A binder for this site on the ThuA-like domain-containing protein from Actinomycetes had to deal with mixed chemistry. The surface consisted mostly of loops, where proline and tryptophan rings lay among acidic and basic side chains. Covering rings removes them from water, but covering a charge is costly unless a polar partner replaces the water lost.

Target sequence: MTRALFLSGGGRYADPWHPFPETSAEVTGILEAEGIDVHLTEDVDAALETLASGPPPELLVVNVGSPRDGGSSPGTAAAREGLRRWAHLGGGALLALHSSSTSFTDSPDWETALGGRWVRGTTMHPEYGPARILLEAPLLAGLPDFTVDDERYTRLRTAEDVLVHARHVHDGVLHPLVWSRERRMPGGSARTFYDALGHDAASYTEQVHREVLRRGGSWLLRRA

The starting design, an 88-residue minibinder: MLELKKVFRKKPRSFKFNDKDYDLVYEFNSKSREIWAFLSPEGKTVIVFQYNKKTGKVLVTLSETKDGKIDRQAPIIESYEFDKKDVE

Predicted complex (target, then binder):
Amino acid sequence: MTRALFLSGGGRYADPWHPFPETSAEVTGILEAEGIDVHLTEDVDAALETLASGPPPELLVVNVGSPRDGGSSPGTAAAREGLRRWAHLGGGALLALHSSSTSFTDSPDWETALGGRWVRGTTMHPEYGPARILLEAPLLAGLPDFTVDDERYTRLRTAEDVLVHARHVHDGVLHPLVWSRERRMPGGSARTFYDALGHDAASYTEQVHREVLRRGGSWLLRRA
Amino acid sequence: MLELKKVFRKKPRSFKFNDKDYDLVYEFNSKSREIWAFLSPEGKTVIVFQYNKKTGKVLVTLSETKDGKIDRQAPIIESYEFDKKDVE
Repeated sequence: MTRALFLSGGGRYADPWHPFPETSAEVTGILEAEGIDVHLTEDVDAALETLASGPPPELLVVNVGSPRDGGSSPGTAAAREGLRRWAHLGGGALLALHSSSTSFTDSPDWETALGGRWVRGTTMHPEYGPARILLEAPLLAGLPDFTVDDERYTRLRTAEDVLVHARHVHDGVLHPLVWSRERRMPGGSARTFYDALGHDAASYTEQVHREVLRRGGSWLLRRA
Repeated sequence: MLELKKVFRKKPRSFKFNDKDYDLVYEFNSKSREIWAFLSPEGKTVIVFQYNKKTGKVLVTLSETKDGKIDRQAPIIESYEFDKKDVE
């Protein structure tokens, strides 16, 4: 059974604007329906410290906010080393969600693994509301474009080699919302799937959005 | 601290803090938590109450706004924490 380590926003990685318990539970349910054994923790820095040694998880899932306490993110040297080690091992799989692109500001390895980030002062979103999501083949072939109540992240920074699977239009410009990245490493290819949707549980009432995540997870784990 | 417990208990639409009348501008309630955000009259600071239903903890934070709006990434200036069970 595939094992996942799920970092869910809690403590210094929680914020008032994102109900991480609810959104993490929705994504956990999607993964468990696919036979994935999910270990969820809100002790984000402690979990990252475990990555500094020992066997890595088969899947790392990240749904966190950004600390506002003036401390570093990740919060300890061991947690930063854990994230650095995991990002360079090769063969890893990362599912990253929504506001996680704002976090781990003191780790350049996070943006490397994620393939992009929210850039303070540049990235924004229109007010929460109906968001029209435009899907792109081939990973999402056969799925219709959909509308969901959410925040549509706008002007995210992306690496040049990401493959964009979903976008939205803002002021006449297409903006990426869902992407994958594959990095070739000596230890094997590392895969990332980032979904910028997921402000709250309403985002996951849309079955097409749930299928986007199911297909992303399947791709991450080389199941199809 | 005692005044913040009263605000949490009474859930008013405004309250006085540091001689300013803060007004409710945002509220949210879910299975896991309740949020109330109060904006200063000049729009430069916001006080946010966050009740974590899982732990029973209430966190109250003060931070600056950006252009009169809540800035989700603003550093916390002051914070206070108490247990819901200690609110009478």

All structures and binding outcomes here were computed, not measured. Each mutant was made from the incumbent, the best design up to that point, and compared with it.

## Mutant 1: Arg72Pro

Binder Arg72, in a loop, lay against target Trp17 and formed a salt bridge with target Glu151. The model said that Arg72Pro weakened the interface, and the starting design stayed. No reliable bound structure emerged. Proline lacks both charge and a backbone NH, and it restricts the chain, any of which could have mattered.

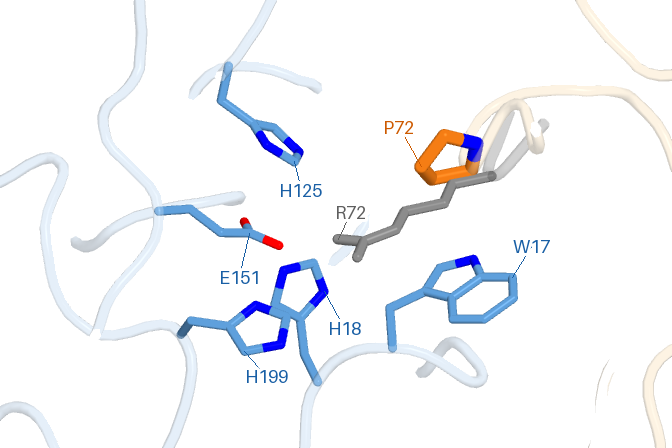
Arg72Pro with target Trp17, His125 and Glu151; the old side chain is gray, the new one orange and the target's residues blue. Only one of the repeated predictions is pictured each time, with dashes for its possible hydrogen bonds; a bond that most other predictions lack is treated as absent in the text.

## Mutant 2: Ile70Phe

Binder Ile70, in the same loop, also rested on target Trp17. In silico, Ile70Phe lowered affinity sharply and was discarded. The mutant could not be placed on the target with confidence. Aromatic rings often pair well, but this one may have been too large for the space.

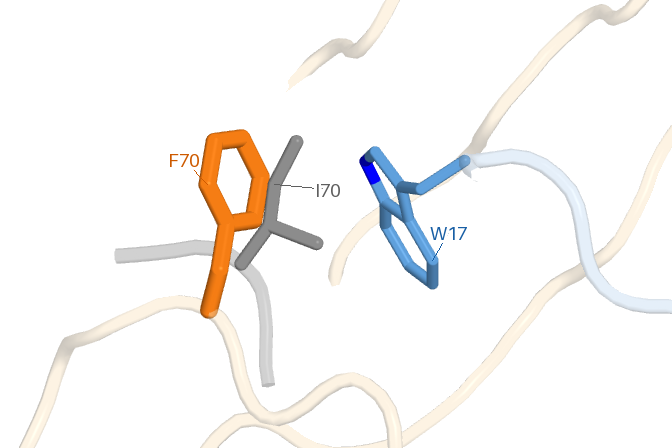
Ile70Phe with target Trp17.

## Mutant 3: Arg72Lys

Arg72Lys changed the binder's cation that touched target Trp17 and Glu151. Once it was introduced, the design became a tighter binder in the model, and the new incumbent. Lys72 kept both interactions and added a backbone hydrogen bond to Trp17, while binder Gln73 shifted from target Arg120 to Trp118. The slimmer side chain probably let the loop settle better without giving up its charge.

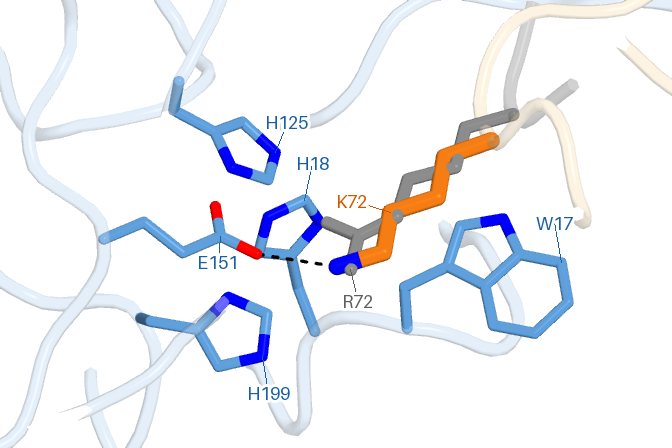
Arg72Lys with target Trp17, His125 and Glu151.

## Mutant 4: Ala74Glu

Binder Ala74, a loop residue, only grazed target Arg68 and Arg120 in the incumbent. The predicted effect of Ala74Glu was that binding got neither stronger nor weaker, so alanine stayed. Glu74 made a salt bridge with Arg120 and a backbone hydrogen bond to Arg68. However, binder Lys72 traded its backbone bond to target Trp17 for a hydrogen bond to target His125, and binder Gln73 returned from target Trp118 to Arg120. Gains and losses may have cancelled.

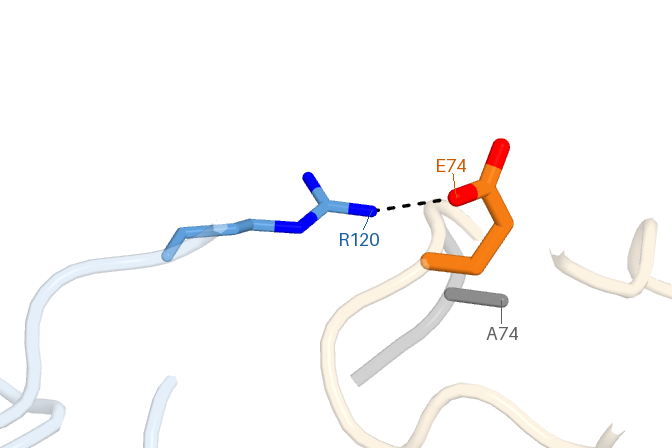
Ala74Glu with target Arg120.

## Mutant 5: Ile35Phe

Binder Ile35, on the third strand, sat against target Pro16. Ile35Phe, when placed in the incumbent, shifted predicted binding unfavorably and was dropped. The phenyl ring reached both Pro16 and Trp17 of the target. Touching more did not mean fitting better, perhaps because the added bulk crowded this loop.

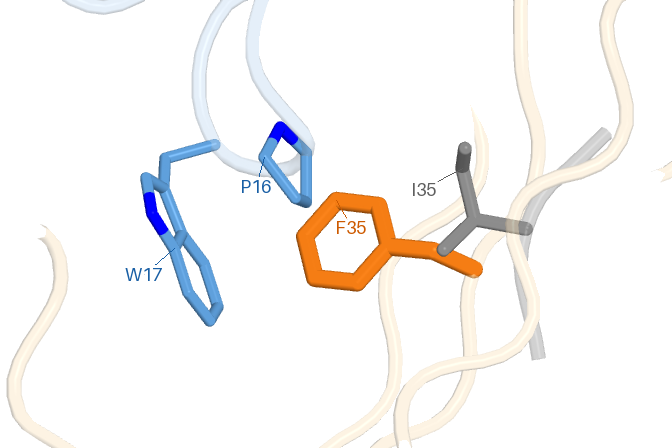
Ile35Phe with target Pro16 and Trp17.

## Mutant 6: Asp71Ser

Binder loop residue Asp71 formed a salt bridge with target Arg120. With Asp71Ser, binding was expected to be much poorer, and aspartate was retained. The model found no dependable binding arrangement. Serine is short and neutral, so the result suggested that the charge pair was an important anchor.

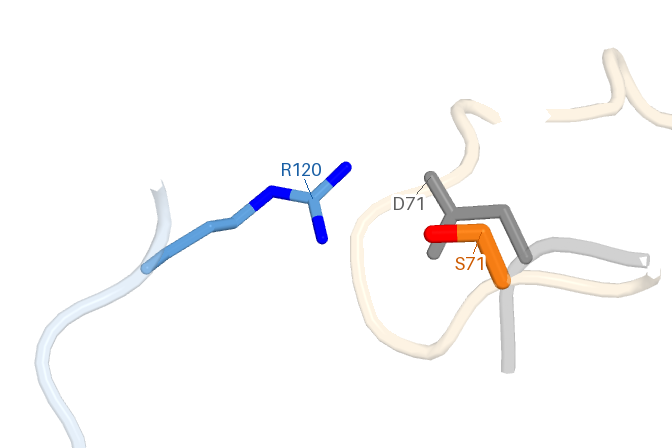
Asp71Ser, laid onto the earlier design's pose, with target Arg120.

## Mutant 7: Gln73Ile

Binder Gln73, further along the loop, leaned on target Trp118. The model said that Gln73Ile weakened the interface, so it was not kept. Ile73 touched target Thr102 and Arg120 instead, and elsewhere binder Val48 met target Trp17 and binder Ser63 hydrogen-bonded to target Arg68. A branched hydrocarbon may have suited this partly polar patch less well than a flexible amide.

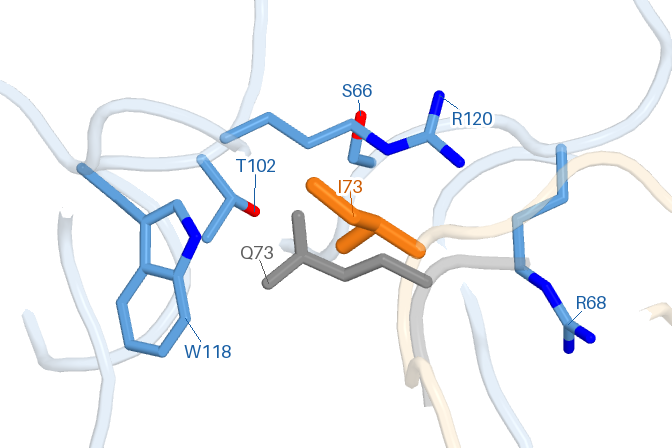
Gln73Ile with target Arg68, Thr102, Trp118 and Arg120.

## Mutant 8: Ile76Pro

Binder Ile76, also in a loop, packed against target Arg68, and their backbones shared a hydrogen bond. In silico, Ile76Pro greatly lowered affinity and was rejected. The bound structure was uncertain. Proline cannot donate a backbone hydrogen bond and may have disrupted the pairing of the chains.

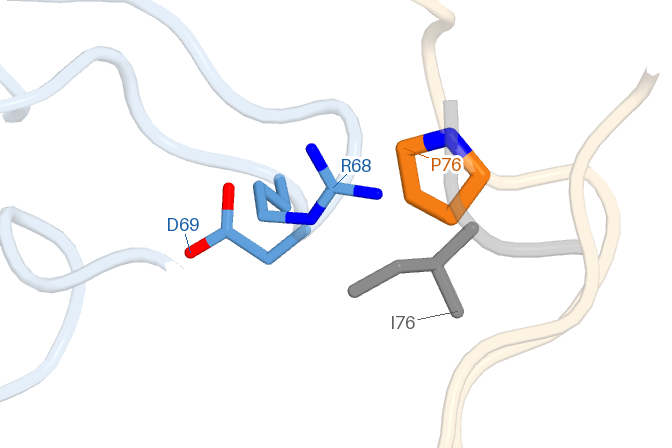
Ile76Pro with target Arg68 and Asp69.

## Mutant 9: Ile70Phe

Binder Ile70 still rested on target Trp17, now with Lys72 nearby. Once Ile70Phe was introduced here, the design became a far weaker predicted binder, and isoleucine stayed. Again no trustworthy complex appeared, suggesting that the ring fitted poorly whichever cation occupied binder position 72.

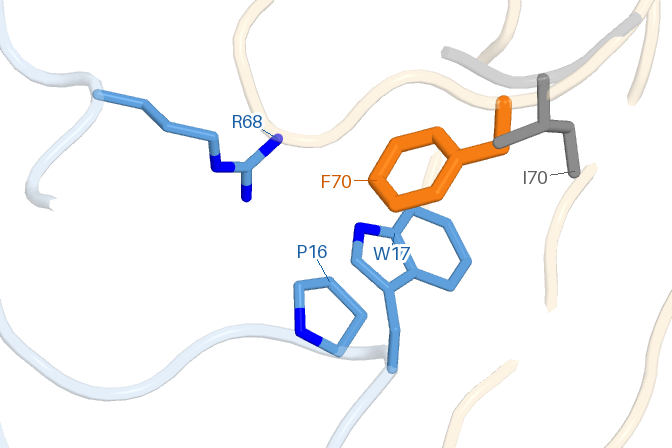
Ile70Phe, laid onto the earlier design's pose, with target Pro16, Trp17 and Arg68.

## Mutant 10: Phe28Met

Binder Phe28, on the second strand, had touched target Pro19 at the start but had no consistent contact in the incumbent. The predicted effect of Phe28Met was that binding got stronger, and this mutant took over. Met28 merely brushed target Pro16, while binder Lys72 gained a hydrogen bond to target His125. So light a touch hardly explained the gain; a flexible side chain may have eased the fit elsewhere.

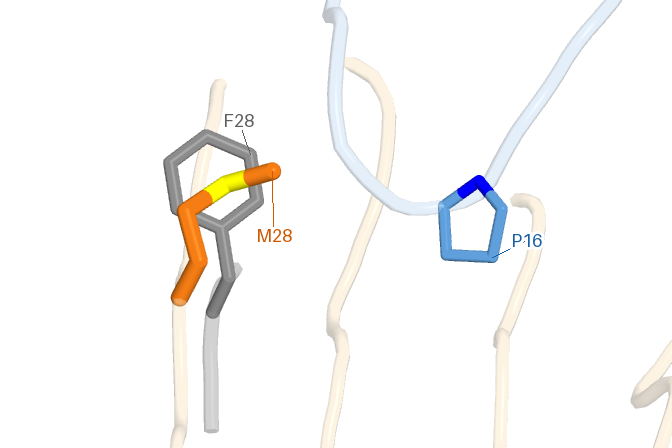
Phe28Met with target Pro16.

## Mutant 11: Gln73Asp

Binder Gln73 now lay against target Thr102 and Trp118. Gln73Asp, when placed in the incumbent, shifted predicted binding very unfavorably and was set aside. No convincing bound structure was obtained. Aspartate is shorter and charged, and may have covered these residues poorly.

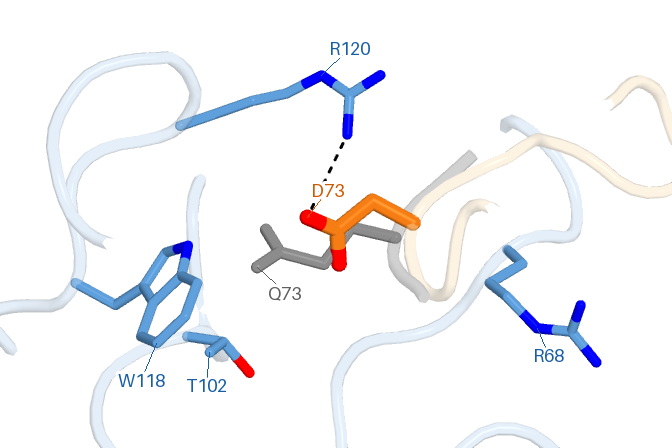
Gln73Asp with target Arg68, Thr102, Trp118 and Arg120.

## Mutant 12: Ser30Val

Binder Ser30, on the second strand, hydrogen-bonded to target Glu22, a helix residue. With Ser30Val, binding was expected to be better, and the mutant became the incumbent. Val30 packed against Glu22 instead. Valine favors strands, and binder Lys31 and Ser32 offered the glutamate other hydrogen bonds, which plausibly made the hydroxyl expendable.

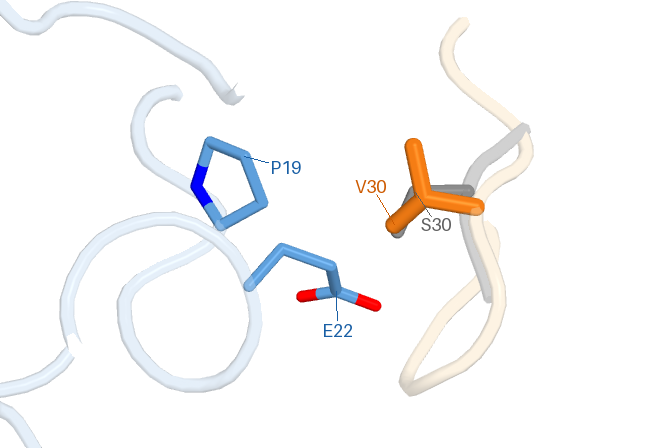
Ser30Val with target Pro19 and Glu22.

## Mutant 13: Gln73Asp

In this incumbent, binder Gln73 rested on target Thr102. The model said that Gln73Asp greatly weakened the interface, so glutamine remained. This time contacts could be read: Asp73 hydrogen-bonded to target Trp118 and made a backbone hydrogen bond and a salt bridge with target Arg120. These did not explain the loss. Possibly they failed to repay the cost of stripping water from a carboxylate so close to binder Asp71.

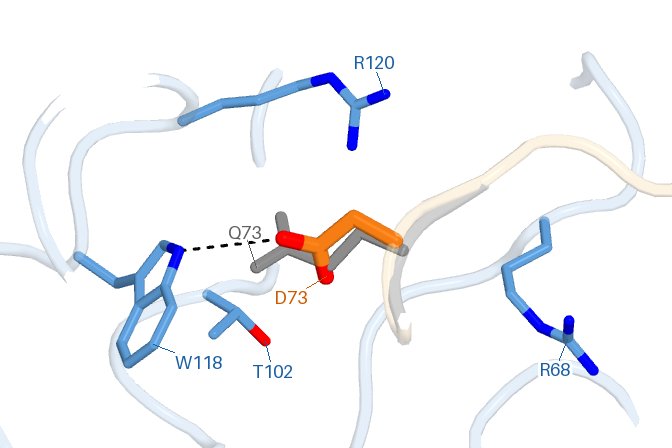
Gln73Asp with target Arg68, Thr102, Trp118 and Arg120.

## Mutant 14: Lys66Ala

Binder Lys66, in a loop, made only glancing contact with target Gly121. In silico, Lys66Ala did not appreciably alter affinity, and the incumbent stood. Ala66 had no lasting contact with the target, so this position probably contributed little.

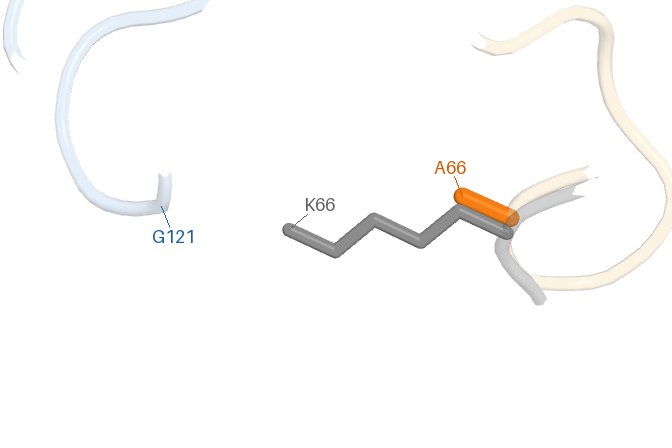
Lys66Ala with target Gly121.

## Mutant 15: Lys72Arg

Binder Lys72 packed on target Trp17, made a backbone hydrogen bond to it, and paired with target Glu151. Once Lys72Arg was introduced, the design became a weaker binder in the model, so lysine was kept. Arg72 retained the packing and salt bridge but lacked the backbone bond, and binder Gln73 moved from target Thr102 to Arg120. This mirrored the third mutant, supporting the idea that the cation's shape influenced how the loop sat.

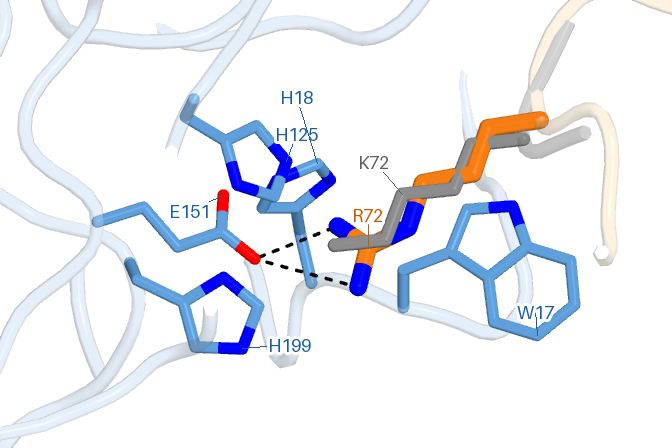
Lys72Arg with target Trp17, His125 and Glu151.

## Mutant 16: Ile35Val

Binder Ile35 still sat against target Pro16. The computed effect of Ile35Val was that binding got stronger, and the substitution was adopted. Val35 kept the same contact with one carbon fewer. Since phenylalanine had done worse than isoleucine, a smaller side chain probably let the strand fit more comfortably against the target loop.

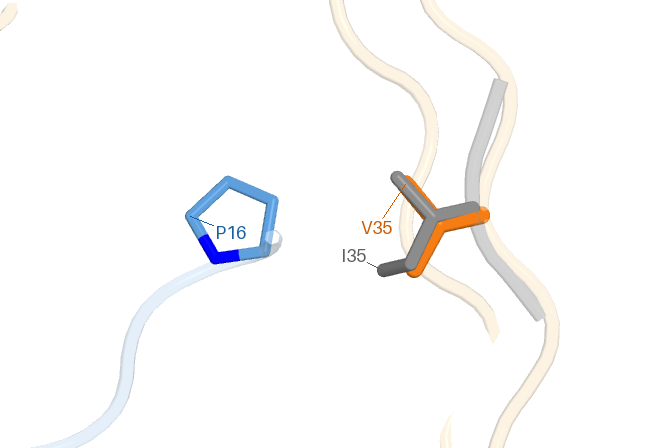
Ile35Val with target Pro16.

## The resulting design

The best design overall carried Phe28Met/Ser30Val/Ile35Val/Arg72Lys. It was predicted to bind far better than the starting design, with a confidently modelled interface.

Final sequence: MLELKKVFRKKPRSFKFNDKDYDLVYEMNVKSREVWAFLSPEGKTVIVFQYNKKTGKVLVTLSETKDGKIDKQAPIIESYEFDKKDVE

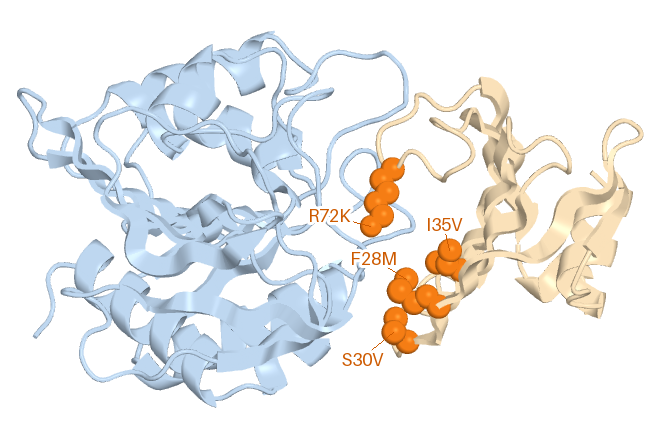
The whole final complex, with the target pale blue, the binder pale orange and the side chains that differ from the start as orange spheres.

The predictions favored modestly sized nonpolar side chains over the target's rings: binder Val35 on Pro16, Ile70 on Trp17 and Met28, which finally rested on Pro19. Binder Tyr26 on target Trp17, and Val48 and Gln50 on target Pro16, completed this patch but were never varied. At target Glu22, binder Val30 was preferred to serine, with Lys31 and Ser32 supplying hydrogen bonds.

In the binder's loop, the predictions favored an acid at 71 for target Arg120, and lysine at 72 for target Trp17, His125 and Glu151. They also favored neutral Gln73 against target Thr102 and Trp118, and Ile76 with its backbone paired to target Arg68. They argued against phenylalanine at binder positions 28, 35 and 70, proline at 72 or 76, serine at 71, and isoleucine or aspartate at 73. An added salt bridge to target Arg120, from binder position 73 or 74, brought no predicted gain.